# Substitutions in a minibinder against chromate reductase

The starting design was a 93-residue minibinder modelled against bacterial chromate reductase, with its second strand paired along a target strand and its helices resting on the neighbouring surfaces. No binder described here was made or assayed; all structures and binding effects are predictions.

Target sequence: MEGIIFITPEHNRSLPAALKNALDVGSRPYGKSVWNSKPAMIISSSISGISGFGANHHLRQSLTFLNMPTMQQPEIYLANVQDYFNEKGELVKEDSAKFLKDALKSYLNFAEKYLK

Starting binder sequence: GRRTFRFRSNQPIPRDDAGWIALRIVRALLLEEYPDEPAPFNFVVATDDGVYVFRGVIRDGRITIRPLRAEDQAPLAALAGPDEFVEEVELER

Computed backbone of the complex, before any changes:
């Protein structure tokens, strides 16, 4: 069994329609859900200062019903994601990057408990 | 048909797509050495062009991200449907 990291922008204060459709398609037929029991992490992302709070939590609500153990803390909202890289393509937003790196480590530890 | 995309981590991102940029950020942060075996997770990435499913692969101290294949996990790989993109994402340092 493998875990899933969701990366989603926010469309109209919610998750994109295509992502919701993927959740619905993958949940069927009964007894064959691709989502069930897979540990998840949610990363919402935006090119603007509004960091996808609505999309993040709307997705989280759906994953709860799909029976995906979802890492509760930390919550990950990435604003102004284009600013993470300089003109040379180097990662430069150090404090935000460290937070996300620590969150990824937390997810790996969280997921390990469910993958065995 | 659909398109296949290829990205290199050291190039400017040519698209203003929050999903692709966030995936690149995550890839850059997974710089720790790992054993040569698949990562225990996959990515479901929503972009302006649709939803893509990738598998993390750890090899020689590098992580690469490739499209999830039916041989990896057929039900998850099939989420794109018959008209969906086949996405190849190669994020290099």
């Amino acid at each position: 069994m493998e875990g899933i990291i969701f990366i989603t922008p926010e469309h109209n204060r919610s998750l994109p329609a295509a992502l919701k459709n993927a959740l619905d398609v993958g949940s069927r037929p009964y007894g064959k859900s691709v989502w069930n029991s897979k540990p998840a992490m949610i990363i919402s992302s935006s090119i603007s200062g509004i960091s996808g709070f609505g999309a993040n939590h709307h997705l989280r609500q759906s994953l709860t019903f799909l029976n995906m153990p979802t890492m509760q803390q930390p919550e990950i909202y990435l604003a102004n994601v284009q600013d993470y890289f300089n003109e040379k393509g180097e990662l430069v937003k150090e404090d935000s990057a460290k937070f996300l790196k620590d969150a990824l480590k937390s997810y790996l530890n969280f997921a390990e408990k469910y993958l065995k | 048909g659909r398109r296949t995309f290829r990205f290199r981590s050291n190039q400017p991102i040519p698209r203003d797509d929050a999903g692709w940029i966030a995936l690149r950020i995550v890839r850059a942060l997974l710089l720790e050495e790992y054993p040569d075996e698949p990562a225990p997770f996959n990515f479901v990435v929503a972009t302006d062009d649709g939803v893509y499913v990738f598998r993390g692969v750890i090899r020689d101290g590098r992580i690469t991200i490739r499209p999830l294949r039916a041989e990896d996990q057929a039900p998850l790989a099939a989420l794109a449907g018959p008209d969906e993109f086949v996405e190849e994402v190669e994020l290099e340092r």

Binder N42, V44 and A46 formed backbone hydrogen bonds along target G3, I5 and I7. In the binder's first helix, I21, I25, V26, L29 and L30 covered a largely hydrophobic surface that included target V81, F85, L100 and L104. In its second helix, L76 and L79 lay against target V34 and W35.

Each step altered the running best, initially the starting design. All substitutions were in the binder, and target residues are identified as such.

## Step 1. A39R, Q73D and P75A

If tested, the design carrying A39R, Q73D and P75A would be expected to come out ahead of the starting design. Loop residues A39 and Q73 had made no lasting contact, whereas R39 formed a salt bridge with target E112 and touched target L115, and D73 paired with target K38. In the second helix, A75 settled against target V34, which proline had only grazed. Complementary charges probably helped, although no substitution was isolated. All three were carried forward.

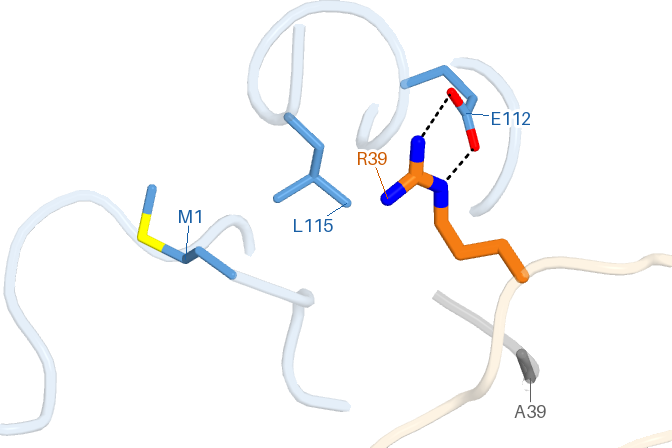
A39R beside target M1, E112 and L115, with the old side chain in gray, the new one in orange and target residues in blue. The close-ups each come from a single predicted structure, whose polar contacts are dashed; the text counts only contacts that most of the models share.

## Step 2. V51A

With the running best as the baseline, V51A greatly raised predicted affinity and was retained. This third-strand position contacted target A18 and L19 both before and after. Elsewhere, binder R2 gained a salt bridge with target E90 and binder R3 a backbone hydrogen bond with target L91, while some packing was lost. The smaller side chain may have let the binder settle differently, but the local contacts did not explain the size of the gain.

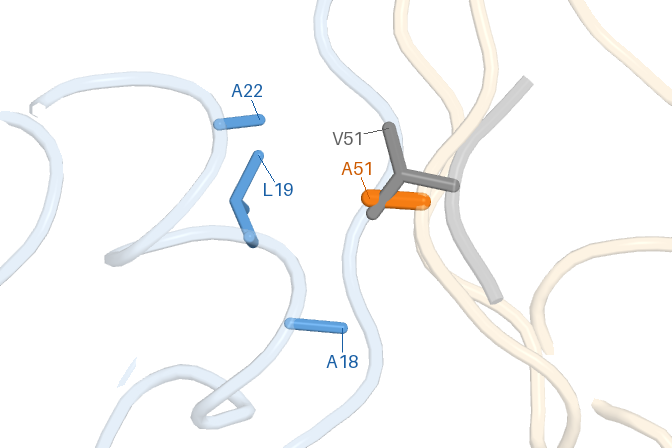
V51A with target A18, L19 and A22.

## Step 3. G19A, A46Y and A75S

With G19A, A46Y and A75S in place, predicted binding was far weaker than for the running best. On the pairing strand, Y46 kept the backbone bond to target I7 but exchanged contact with target T8 for target P9 and A18. Binder A19, in the first helix, barely reached the target, and S75 still touched target V34. Tyrosine may have been too bulky for the site, though the effects could not be separated. The set was dropped.

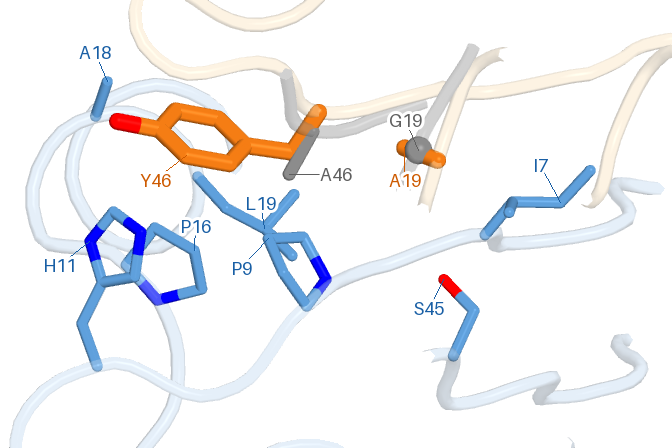
A46Y and G19A with target I7, P9, P16, A18, L19 and S45.

## Step 4. R2V, A46N and A51I

If tested, R2V, A46N and A51I together should fall behind the running best. Valine at loop position 2 lost the salt bridge with target E90, and binder R3 lost its backbone bond to target L91. N46 added a hydrogen bond to the backbone of target L19, while I51 touched the same residues as alanine had. Release of the binder's N-terminus was one plausible cause. None was kept.

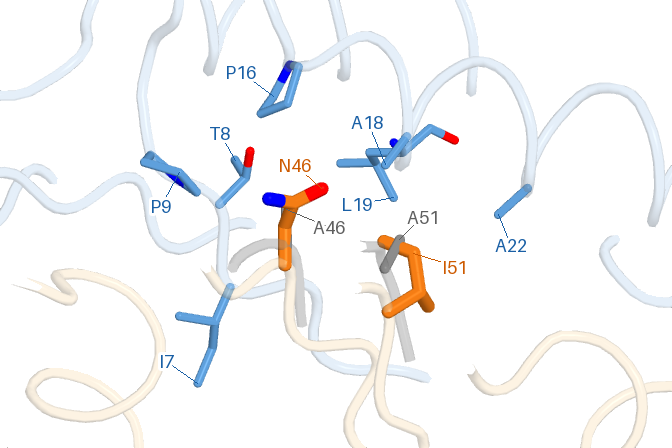
A46N and A51I with target I7, P9, P16, A18 and L19.

## Step 5. E33A, N42E and A46V

Relative to the running best, E33A, N42E and A46V sharply lowered computed affinity and were discarded. In the first helix, A33 gave up a salt bridge with target K105. On the pairing strand, E42 lost the hydrogen bond to target E2 and placed a like charge beside it, while V46 added contact with target P9. Poorer electrostatics, crowding at position 46, or both could have been responsible.

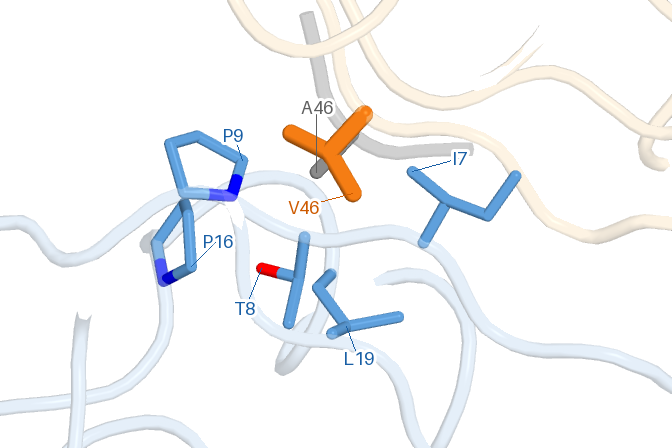
A46V with target I7, T8, P9, P16 and L19.

## Step 6. Q11R, I21A and R27L

With Q11R, I21A and R27L in place, modelled binding was stronger than for the running best. In the first helix, A21 kept contact with target V81 but no longer reached target Q82, and nearby binder I25 gained contact with target L100. Loop position 11 and helix position 27 had no persistent target contact in either form. A smaller residue at 21 may have helped the helix seat, but indirect effects of the other substitutions remained possible. This design became the running best.

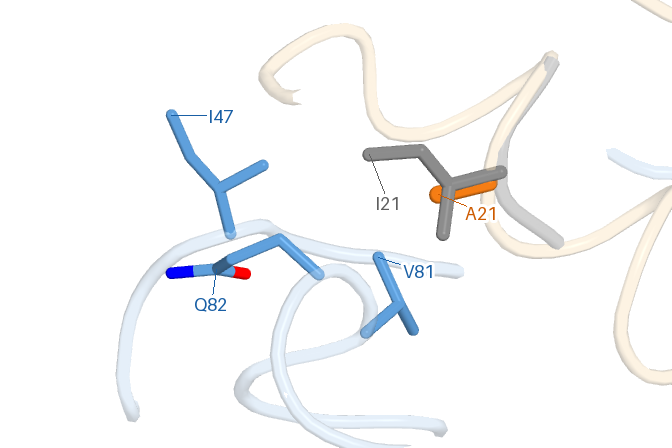
I21A with target I47, V81 and Q82.

## Step 7. A21K, E32Q and V44P

A design with A21K, E32Q and V44P would be expected to trail the running best in a test. Proline, which has no backbone amide hydrogen, preserved the packing at strand position 44 but lost the backbone bond to target I5. In the first helix, Q32 lost a salt bridge with target K101, while K21 still touched target V81. Weakened strand pairing and the missing charge pair were both likely costs. The running best was unchanged.

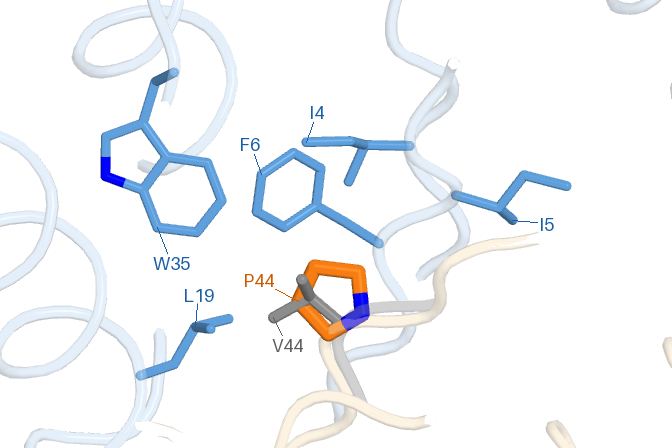
V44P with target I4, I5, F6 and W35.

## Step 8. N42Q

N42Q kept predicted affinity at about the baseline set by the running best and was not adopted. The longer amide still rested against target E2 but lost the hydrogen bonds to it and to the backbone of target G3. Binder R55 also lost its salt bridge with target E2. The backbone bond to target I5 survived, and the level outcome suggested that the lost polar contacts contributed little on balance.

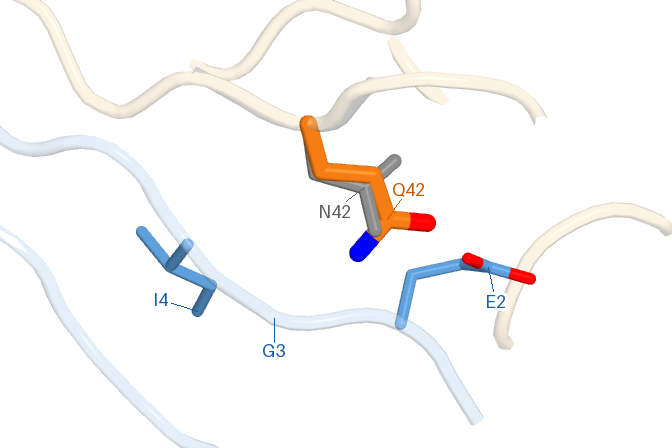
N42Q with target E2, G3 and I4.

## Step 9. R3A, V45Y and A46W

With R3A, V45Y and A46W, binding was predicted to be much weaker than for the running best. W46 reached target F6, A22 and W35 and hydrogen-bonded to the backbone of target A18, but its own backbone bond to target I7 disappeared. Y45 only brushed target I7, and A3 lost the backbone bond to target L91. The large rings appeared to disturb strand pairing while the N-terminal segment also loosened. The substitutions were set aside.

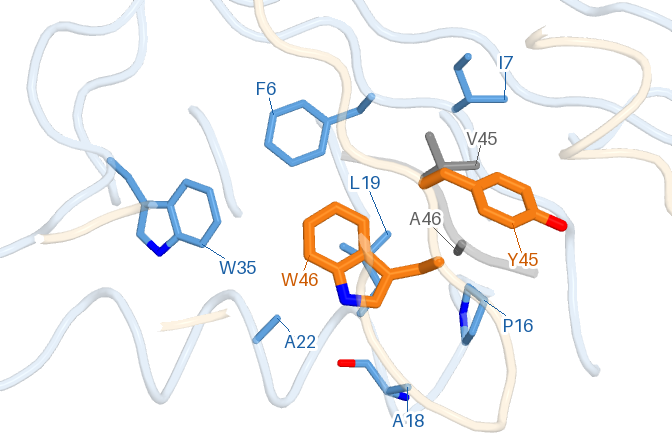
A46W and V45Y with target F6, I7, A18, L19, A22 and W35.

## Step 10. D16Y, L29F and D73E

If assayed, D16Y, L29F and D73E should together come out behind the running best. Loop residue Y16 gained packing against target I47 and Q82, and F29 extended the first helix's reach to target Y84 and L91. However, E73 lost the salt bridge with target K38 and lay near the like-charged target E2, while binder I25 and V26 lost contact with target L100 and L104, respectively. These losses may have outweighed the new aromatic packing. None was retained.

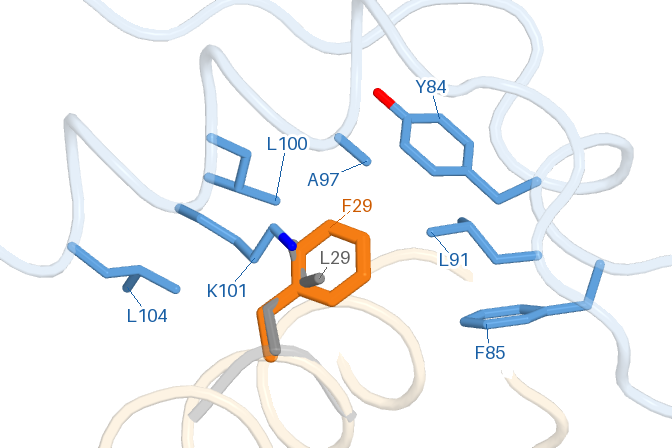
L29F with target Y84, L91, A97, L100 and K101.

## Step 11. L29M, Y34F and D48F

Against the running best, L29M, Y34F and D48F left computed affinity about unchanged. M29 preserved leucine's contacts with target A97, L100 and K101. In the loops, F34 added contact with target L104, whereas F48 lost the hydrogen bond to target H11. Binder I25 and V26 also shed some packing. The effects may have been small or may have cancelled, and the set was not carried forward.

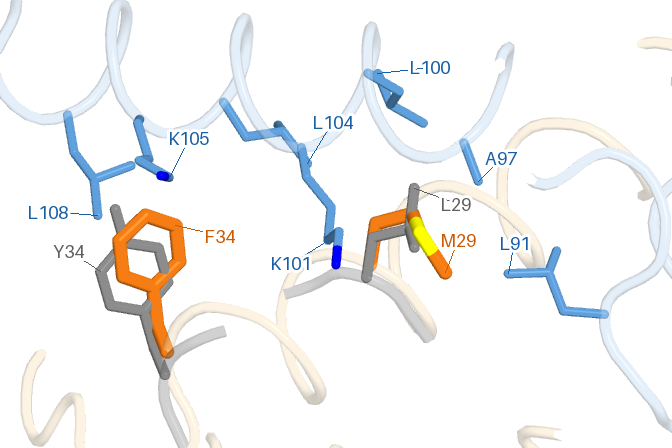
L29M and Y34F with target A97, L100, K101, L104, K105 and L108.

## Step 12. L76W

With L76W in place, predicted binding was weaker than for the running best. Tryptophan at this second-helix position touched target I4, V34, W35 and K38, just as leucine had, but the salt bridge between binder D73 and target K38 was lost. The larger ring thus found no new partner and may have displaced a useful charge pair. Leucine was kept.

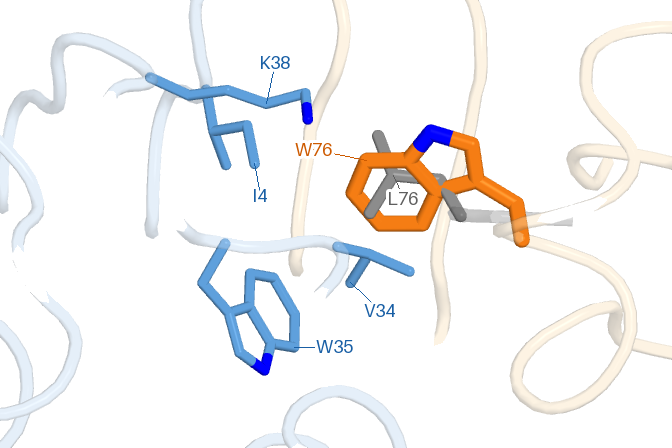
L76W with target I4, V34, W35 and K38.

## Step 13. F5M, L30Y and A75Y

If tested, the combination of F5M, L30Y and A75Y should bind less well than the running best. M5, in the first strand, kept its contacts with target F85 and G89, and Y75 stayed against target V34. Y30 contacted target L108 in place of target L104, and binder I25 and V26 lost packing on the same target helix. Poorer seating of the binder's first helix was a plausible explanation. The set was dropped.

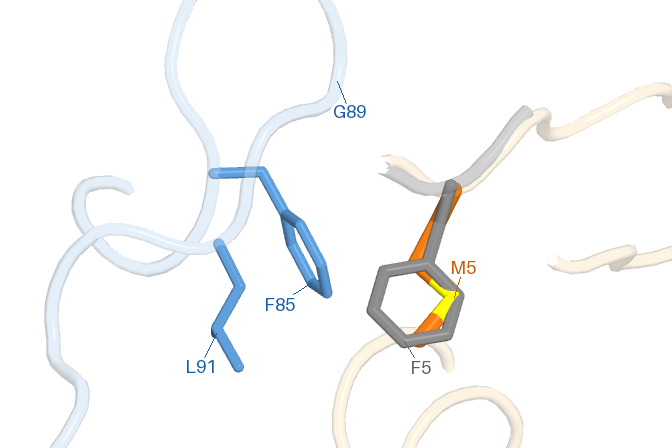
F5M with target F85, G89 and L91.

## Step 14. R15L, E33I and A51V

With the running best as the baseline, R15L, E33I and A51V held modelled affinity roughly level and were not adopted. Loop residue L15 lost a salt bridge with target D83 and a hydrogen bond to the backbone of target Q82. I33 traded the salt bridge with target K105 for contact with target L104, and V51 added contact with target L19. The contacts did not explain why reversing step 2 carried no net cost; the advantage of alanine may have depended on the surrounding sequence.

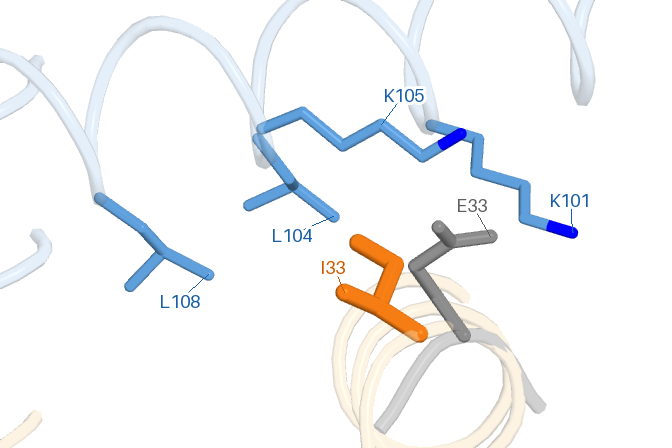
E33I with target K101, L104, K105 and L108.

## Step 15. T4V

With T4V in place, computed binding was about the same as for the running best. This first-strand residue stayed against target E90 but left target G89, while binder F5 gained contact with target L91. Valine resembles threonine in shape, so the hydroxyl appeared dispensable. Threonine was nevertheless kept.

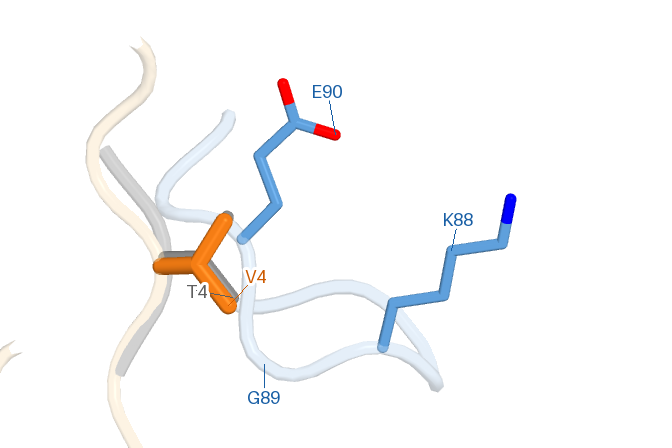
T4V with target K88, G89 and E90.

## Step 16. R15F, E33I and F43Y

In a test, R15F, E33I and F43Y would be expected to finish behind the running best. F15 lost the polar contacts with target Q82 and D83, and I33 lost the salt bridge with target K105, this time without reaching target L104. On the pairing strand, Y43 still lay against target I5. Similar polar losses had been tolerated in step 14, so missing compensation or the added hydroxyl may have mattered. None was carried forward.

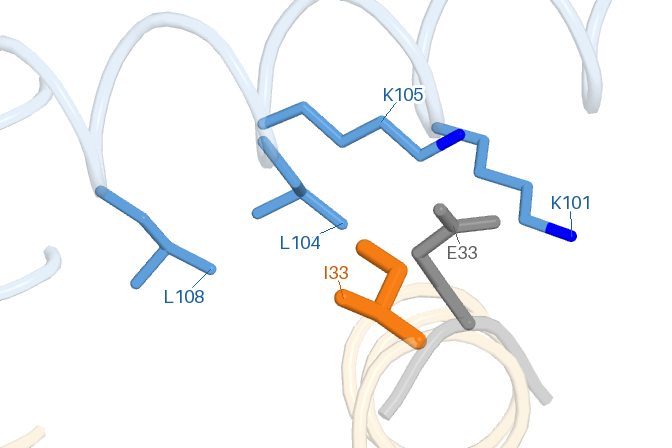
E33I beside target K101, L104, K105 and L108.

## Step 17. F7Y

Compared with the running best, F7Y left predicted affinity near baseline and was not retained. In the first strand, tyrosine only skimmed target F85, against which phenylalanine had rested. Binder F5 gained contact with target L91, while T4 and I25 lost some packing. This ring's contact seemed to be of limited importance.

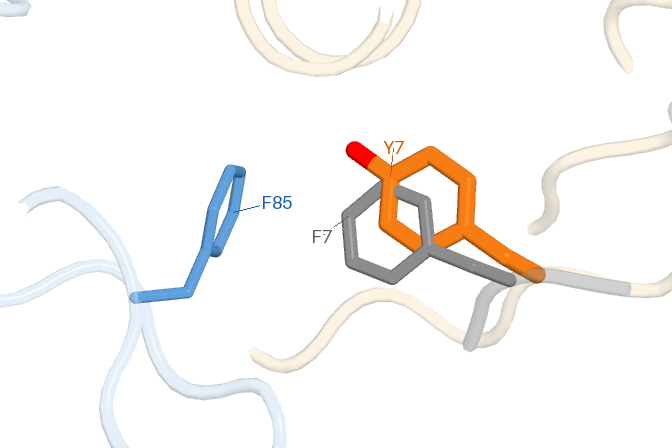
F7Y with target F85.

## The final design and what the target favored

The best design overall came from step 6 and carried Q11R, I21A, R27L, A39R, V51A, Q73D and P75A. It was predicted to bind far better than the starting design, and its interface was modelled with confidence.

Final binder sequence: GRRTFRFRSNRPIPRDDAGWAALRIVLALLLEEYPDEPRPFNFVVATDDGAYVFRGVIRDGRITIRPLRAEDDAALAALAGPDEFVEEVELER

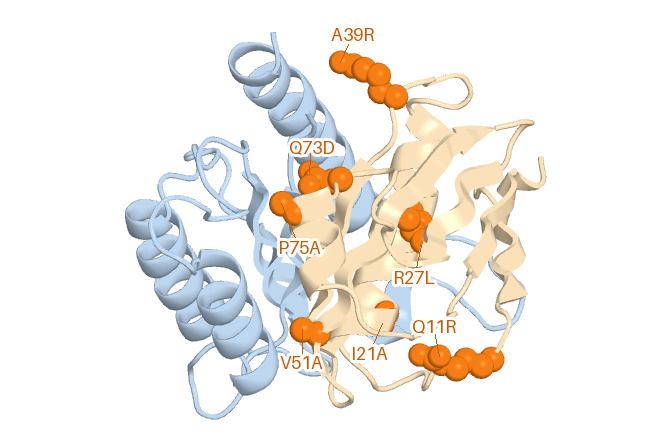
The final complex, with the target in pale blue, the binder in pale orange and side chains that differ from the start as orange spheres.

The predictions favored an intact binder strand from N42 to A46, paired with target I5 and I7, with valine at 44 and alanine at 46. Every design with a larger residue at 46 or proline at 44 fared worse, although each carried other substitutions too. Alanine at binder position 51, facing target A18, gave the only gain traced to a single substitution, though valine was tolerated in one later combination.

In the binder's helices, the predictions favored aliphatic side chains of moderate size: I25, V26, L29 and L30 over target F85, L100 and L104, accompanied by a small A21, and L76 beside target W35. Tryptophan at 76 was unfavorable alone, as were combinations placing aromatic rings at 29 or 30.

Around this core, the preferred design matched charges, notably binder R39 with target E112 and binder D73 with target K38. Binder E32 and E33 paired with target K101 and K105, and binder R15 with target D83, though the evidence for needing these was weaker. Overall, the models favored preserving backbone pairing, including that of binder R3 and F5 with target L91 and G89, and disfavored added bulk at already packed positions and acidic side chains near target E2.